The target is a response regulator receiver domain protein from Acetobacteraceae, and the sequence used may be just one domain of it.

Target sequence: MVAHLPDDDTQPTILVVEDETVVRMVTVAMLEDMGFRAEEAANANAAIACLNPARGRPRAVLLDINVPGAQGRDMVSEIRAVWPDLPVVIASGADPEELRLRFRGRQQIDILPKPYANAELRDALGRLGL

The binder is a nanobody of 117 residues, numbered sequentially along the chain rather than by an antibody scheme.

Starting nanobody: QVQLQESGGGLVQAGGSLRLSCAASGSLSGFDIVGWYRQAPGKQRELVAVIYRGRTKYADSVKGRFTISRDNAKNTVYLQMDSLRPEDTAVYYCNAIPAPSLDDQYWGQGTQVTVSS

Co-folded model of the target and the binder:
Amino acid sequence: MVAHLPDDDTQPTILVVEDETVVRMVTVAMLEDMGFRAEEAANANAAIACLNPARGRPRAVLLDINVPGAQGRDMVSEIRAVWPDLPVVIASGADPEELRLRFRGRQQIDILPKPYANAELRDALGRLGL
Amino acid sequence: QVQLQESGGGLVQAGGSLRLSCAASGSLSGFDIVGWYRQAPGKQRELVAVIYRGRTKYADSVKGRFTISRDNAKNTVYLQMDSLRPEDTAVYYCNAIPAPSLDDQYWGQGTQVTVSS
């Protein structure tokens, strides 16, 4: 008898929002090694389009807040207008203290300083229940 | 430590072809990401093509004209450049990354490609 791998419904999807192709490709590989599927967006508008309810709810968003089209926007609020409690990992090279203050009081948010390795990404997702 | 050396650049007429090579001083088998970047005078360095775990991606400006490949037995990365345009004129750099960290990127010294009209 051939053992079945888990079917597609057991692999949660992470939406990766990152404009730098190499960074995004590396991040997708990290997520796939952890057992996730990944969907990709290279800018703010593409990210919101990926969140369309007809496409299904991702398990979380890994968001670079500096992608094209994101400046001056509250991307977390826009994401949560579609999916109110969707966990978000904020990936950024900015000072973590500034990011912590910027997102203070928001639930299900984790800050992941760039550059990050596999273990740091895994830990950030784990803190959000994944 | 890996050192990368590009070769195969030169002067070519528009519509012509070149094949760039990037020889590594050690094994590339530990590098998940290998690629080519280019930099024209006065411009930022930009991604041209990358191989990542058997997947390839290309800059839109080169899709259908350039092909990246790697030969692990020869520790070499190639960029086949067809249908060259004057806009492809740049210094081309080889890049290798022992993912998942981007901090340990390796760069070659570059090879000049000049496409004349």
């Amino acid at each position: 008898m051939v053992a079945h791998l888990p079917d597609d419904d057991t692999q949660p999807t992470i939406l990766v929002v990152e404009d730098e192709t190499v960074v995004r490709m590396v991040t997708v590989a990290m997520l796939e090694d952890m057992g996730f599927r990944a969907e990709e967006a290279a800018n703010a508008n593409a990210a919101i389009a990926c969140l369309n309810p007809a496409r299904g709810r991702p398990r979380a968003v890994l968001l670079d807040i500096n992608v094209p089209g994101a400046q001056g926007r509250d991307m977390v609020s826009e994401i949560r207008a579609v999916w109110p409690d969707l966990p978000v990992v904020i990936a950024s090279g900015a000072d973590p203290e500034e990011l912590r203050l910027r997102f203070r009081g928001r639930q299900q948010i984790d800050i992941l300083p760039k550059p990050y390795a596999n273990a740091e990404l895994r830990d950030a997702l784990g803190r959000l229940g994944l | 430590q890996v050192q990368l050396q590009e070769s195969g650049g030169g002067l070519v007429q528009a519509g012509g072809s070149l094949r760039l090579s990037c020889a590594a001083s050690g094994s590339l088998s530990g590098f998940d990401i290998v690629g080519w970047y280019r930099q024209a005078p006065g411009k930022q360095r930009e991604l041209v093509a990358v191989i990542y775990r058997g997947r390839t991606k290309y800059a839109d400006s080169v899709k259908g004209r350039f092909t990246i490949s790697r030969d692990n037995a020869k520790n070499t990365v190639y960029l086949q450049m067809d249908s060259l345009r004057p806009e492809d004129t740049a210094v081309y750099y080889c890049n290798a990354i022992p993912a998942p960290s981007l901090d340990d990127q390796y760069w070659g010294q570059g090879t000049q490609v000049t496409v004349s009209s």

The site is mostly helical, running from target T21 to D33, with E40 on a strand and A117 in a loop. It offers nonpolar side chains, including V22, M25, V26 and A29, alongside the acidic E32 and D33. All structures and binding effects here are predicted by computation, with no experimental measurement. Each variant is made from, and compared with, the best design so far, called the parent.

## Variant 1

What does R55N do in the binder's CDR2?

Result: It ranks lower. R55 forms a salt bridge with target E32, which the shorter, neutral asparagine cannot replace. The variant has no reliable pose, plausibly because that charge pair is gone.

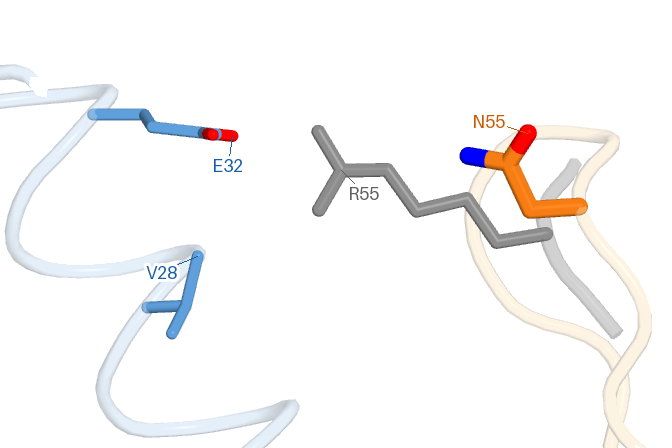
R55N is shown near target V28 and E32, with the old side chain gray, the new one orange and target residues blue. Throughout, dashed lines are the polar contacts of just the one model drawn; only those that persist from model to model count as bonds in the text.

## Variant 2

How does I97Q in CDR3 fare?

Result: It comes out ahead and becomes the parent. Both isoleucine and the polar glutamine only graze target V22. However, the pose shifts and binder P100 gains contact with target V26, so the benefit may be indirect.

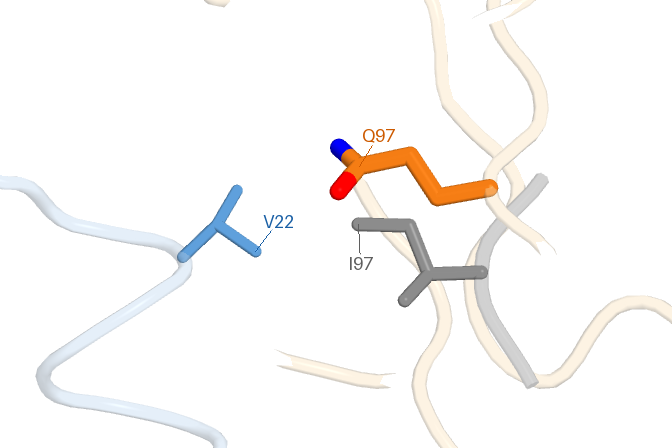
I97Q is shown beside target V22.

## Variant 3

What happens with Y52F, which removes a hydroxyl from CDR2?

Result: It ranks lower. Either ring lies against target M25, V26 and A29, and binder D103 even gains contact with target P115. The contacts do not explain the drop.

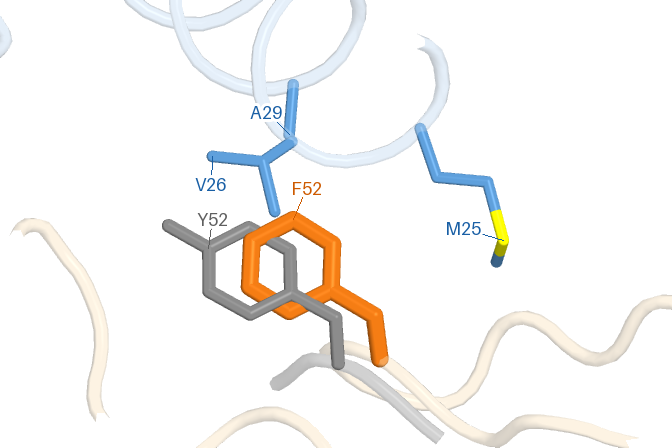
Y52F is shown with target M25, V26 and A29.

## Variant 4

What follows from Y52K in CDR2 together with S101R in CDR3?

Result: The pair is predicted to be very damaging. In the parent, Y52 covers target M25, V26 and A29, and S101 rests on target P115; the variant cannot be placed with confidence. Positive charges probably suit these nonpolar surfaces poorly, though either substitution could be responsible.

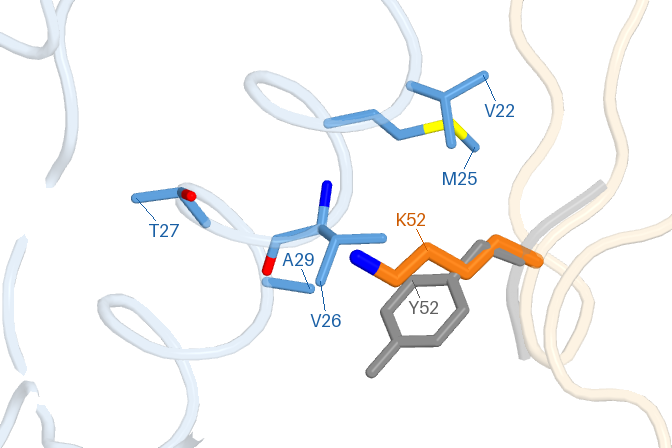
Y52K, laid onto the parent's pose, is shown with target V22, M25, V26, T27 and A29.

## Variant 5

Does V34L in CDR1 make a difference?

Result: It is predicted to be tolerated, ranking about level with the parent, which is retained. Neither side chain touches the target consistently, so the extra carbon has little to change at the interface.

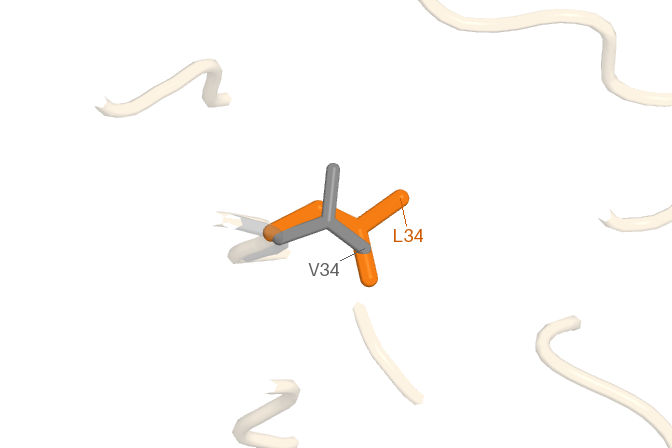
V34L is shown with no target residue close enough to draw.

## Variant 6

How does Y52L, an aliphatic replacement for the ring, compare?

Result: It ranks far lower. Leucine still meets target M25, V26 and A29, but the pose moves. Binder I33 loses target V22, binder R55 loses target A29, and the salt bridge from binder K57 to target E40 breaks. New contacts, from binder P100 to target A29 and binder L102 to target Y116, evidently do not compensate. The ring's shape may help position the whole binder.

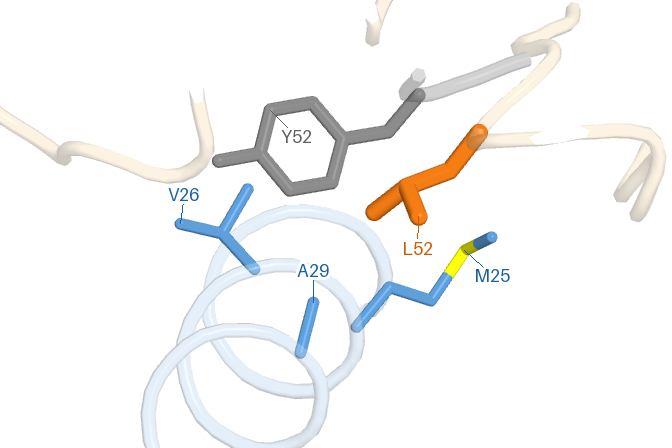
Y52L is shown with target M25, V26 and A29.

## Variant 7

What is the effect of R55H with K57V, both in CDR2?

Result: The variant falls far behind in the prediction. R55 touches target A29 and pairs with E32, while K57 lies along target T21 and M25 and pairs with E40. Histidine and valine offer less reach and little or no charge, a likely reason that no dependable pose emerges. Their separate effects are unknown.

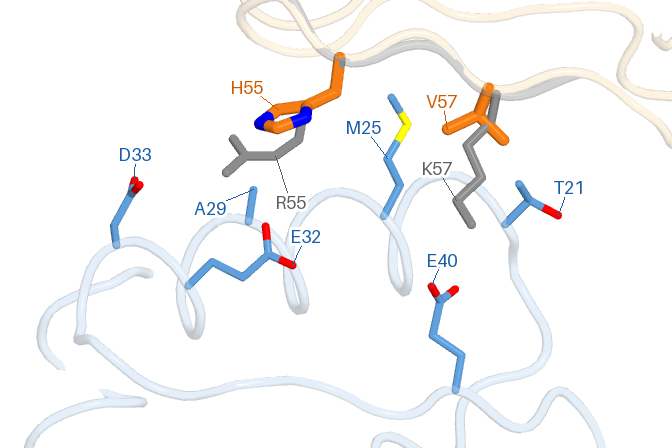
R55H and K57V, laid onto the parent's pose, are shown with target T21, M25, A29, E32, D33 and E40.

## Variant 8

And R55L on its own?

Result: It is predicted to be strongly damaging, and its placement is uncertain. Leucine might mimic arginine's nonpolar contact with target A29, but cannot form the salt bridge to target E32. Along with R55N, this suggests that a long, positive side chain matters here.

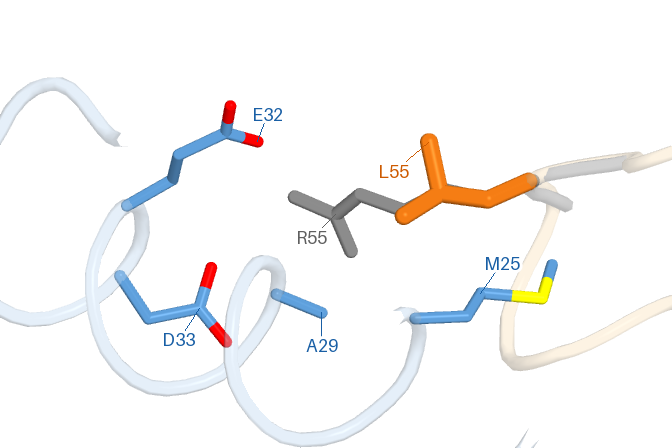
R55L, laid onto the parent's pose, is shown with target M25, A29, E32 and D33.

## Variant 9

Where does P100S in CDR3 rank?

Result: It ranks higher and is carried forward. Proline sits against target V26 and M30, whereas serine makes no lasting contact. Binder L102 gains target V23, while binder V50 loses target V22. Removing proline's rigid ring may let the loop settle better, although the contacts alone show no clear gain.

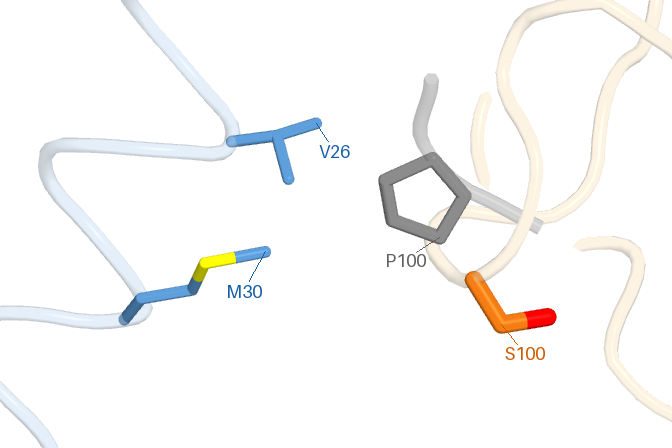
P100S is shown with target V26 and M30.

## Variant 10

What comes of combining I33V in CDR1 with Y52F?

Result: The pair ranks about level, so the parent stays. The smaller valine keeps target V22 but no longer reaches V26, and phenylalanine preserves the ring's contacts with target M25, V26 and A29. Since Y52F ranked lower earlier, its effect may depend on the surrounding residues.

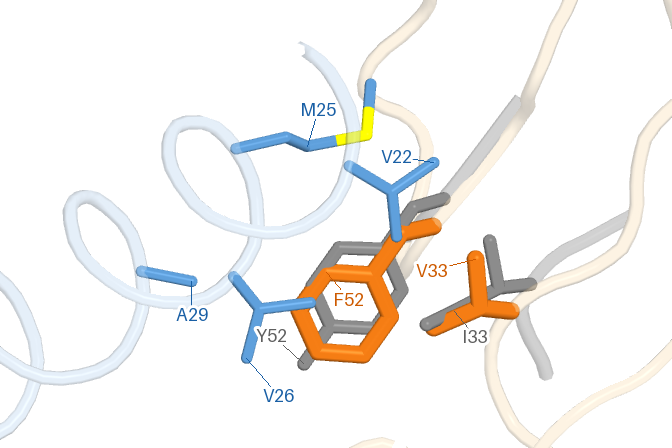
Y52F and I33V are shown with target V22, M25, V26 and A29.

## Variant 11

How does Y52F fare alongside D104R in CDR3?

Result: The combination is predicted to be tolerated, with no real gain, and is not kept. The ring again covers target M25, V26 and A29. Binder position 104 has no persistent target contact with either charge, which may be why the reversal is accommodated.

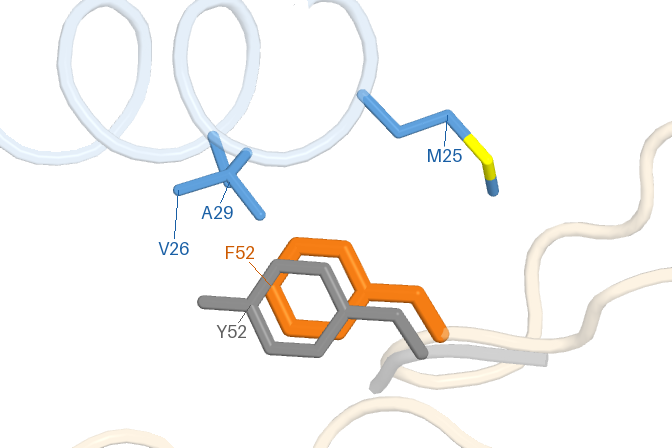
Y52F is shown against target M25, V26 and A29.

## Variant 12

What do I33T in CDR1 and V50I in CDR2 do together?

Result: They rank far lower, leaving no trustworthy pose. In the parent, I33 meets target V22 and V26, and V50 meets target M25. Threonine brings a hydroxyl to a nonpolar patch and isoleucine adds bulk; either might disturb the fit.

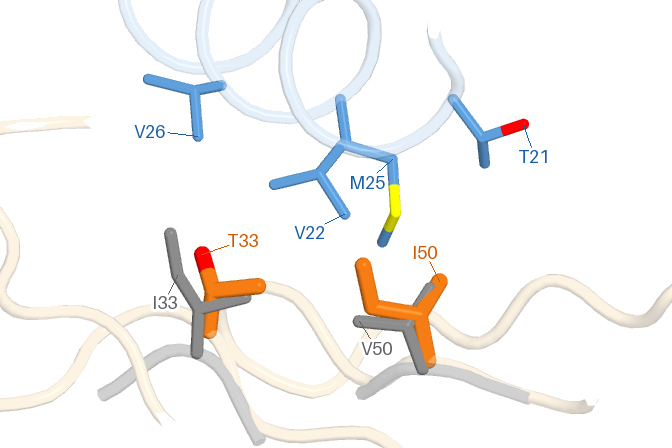
V50I and I33T, laid onto the parent's pose, are shown with target T21, V22, M25 and V26.

## Variant 13

What about I33V paired with P98K in CDR3?

Result: The pair is predicted to be advantageous and forms the new parent. Valine only brushes target V22 and V26, where isoleucine sat firmly, and binder V50 regains target V22. Position 98 makes no regular contact as proline or lysine. A subtle change in loop shape is possible, but neither substitution can be credited alone.

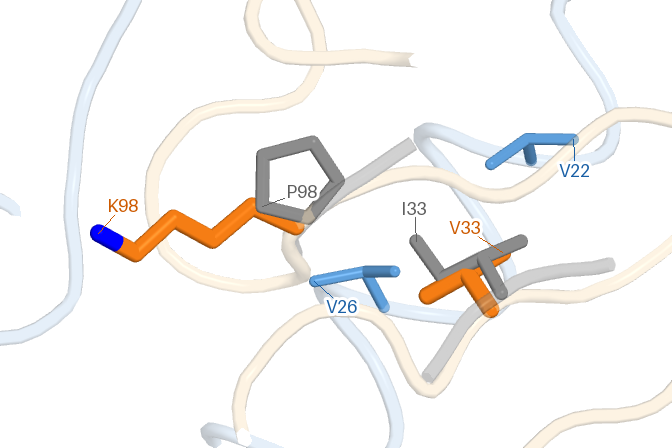
I33V and P98K are shown with target V22 and V26.

## Variant 14

How does the binder respond to Y52N with L102D in CDR3?

Result: It comes out far behind in the prediction, without a well-defined pose. Y52 covers target M25, V26 and A29, and L102 covers target V22 and V23. A small amide and a carboxylate are probably poor partners for these greasy surfaces, though their effects cannot be separated.

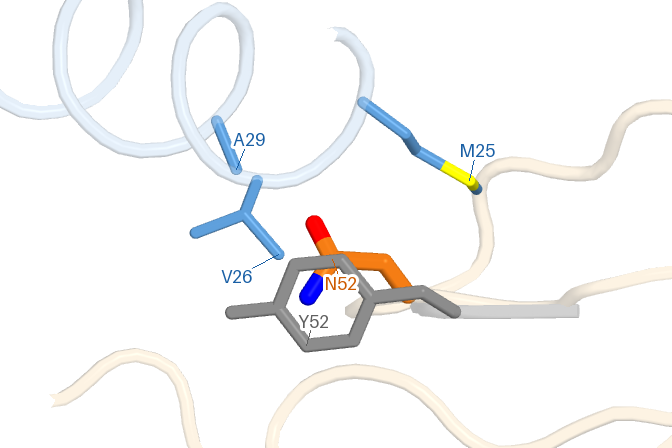
Y52N is shown with target M25, V26 and A29.

## Variant 15

Does G30I in CDR1 change the ranking?

Result: It ranks lower. Neither residue engages the target steadily, so the contacts offer no explanation. Glycine may permit a backbone shape that branched isoleucine resists.

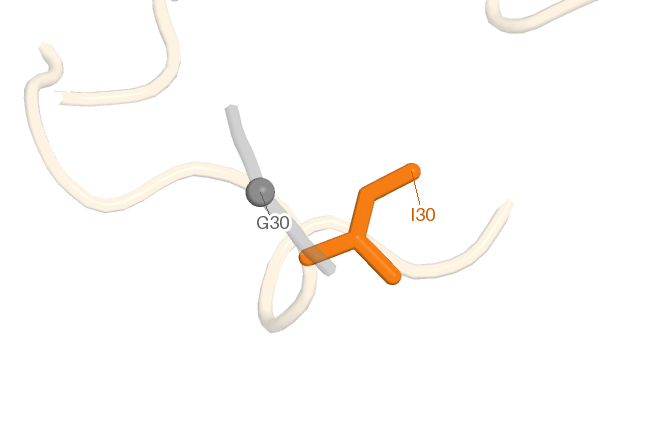
G30I is shown with the parent laid onto the new pose and no target residue near enough to draw.

## Variant 16

What happens when CDR2 takes both V50M and Y52Q?

Result: The variant comes out behind. Methionine keeps valine's contacts with target V22 and M25. Glutamine touches target M25 and hydrogen-bonds to its backbone, but gives up V26 and A29. Binder V33 gains target M25 and V26, and binder R53 gains target A29, while binder L102 loses target V22. These gains may not make up for the missing ring, though methionine could also contribute.

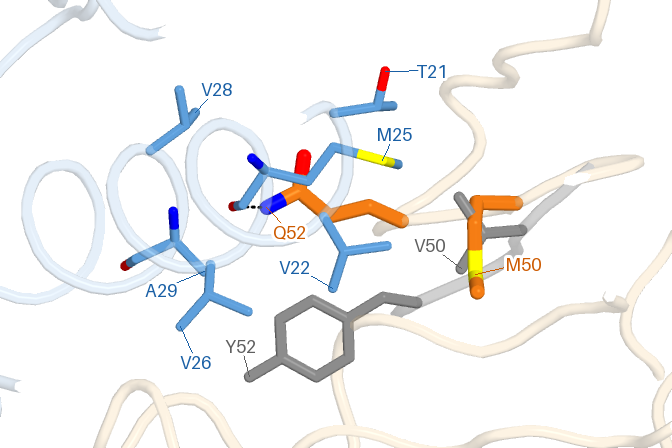
Y52Q and V50M are shown with target T21, V22, M25, V26, V28 and A29.

## Variant 17

How do G30I and Y52F perform together?

Result: They rank lower. Position 30 stays out of steady contact, and phenylalanine retains target M25, V26 and A29. Binder L102 gains target V26 and binder D103 gains target P115. The contacts do not account for the decline, but it matches that of G30I alone in direction.

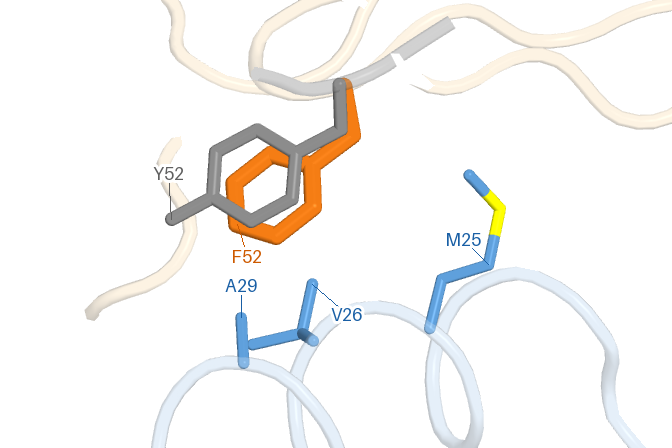
Y52F is shown next to target M25, V26 and A29.

## The final design

The best design is variant 13, which carries I33V, I97Q, P98K and P100S. It ranks far higher than the start, and its interface is predicted with confidence.

Final nanobody: QVQLQESGGGLVQAGGSLRLSCAASGSLSGFDVVGWYRQAPGKQRELVAVIYRGRTKYADSVKGRFTISRDNAKNTVYLQMDSLRPEDTAVYYCNAQKASSLDDQYWGQGTQVTVSS

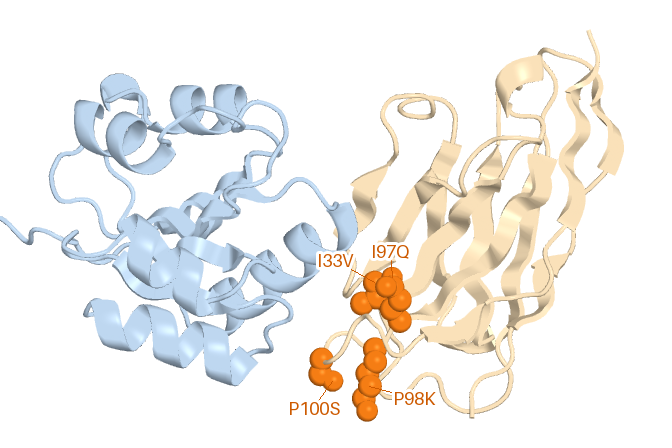
The final complex shows the target in pale blue, the binder in pale orange, and side chains that differ from the start as orange spheres.

## What the target wants

The predictions favor nonpolar cover for the helical site. An aromatic ring at binder position 52, preferably tyrosine, spans target M25, V26 and A29. Binder V50 meets target V22 and M25, framework L47 meets T21, and in CDR3, A99 meets V26 and L102 meets V22 and V23.

Around this patch, they favor long, positive side chains: binder R53, R55 and K57 pair with target D33, E32 and E40, respectively. K57 also lies along target T21 and M25, despite the like charge of nearby target R24. Only R55 is tested alone.

The higher-ranking variants leave CDR2 intact and put polar residues at CDR3 positions 97, 98 and 100, which make little direct contact, with valine accompanying them at 33. The predictions argue against losing the ring at 52, removing the charge at 55 or putting isoleucine at 30. Polar replacements at 33 and 102 also look unfavorable, though they appear only in paired substitutions.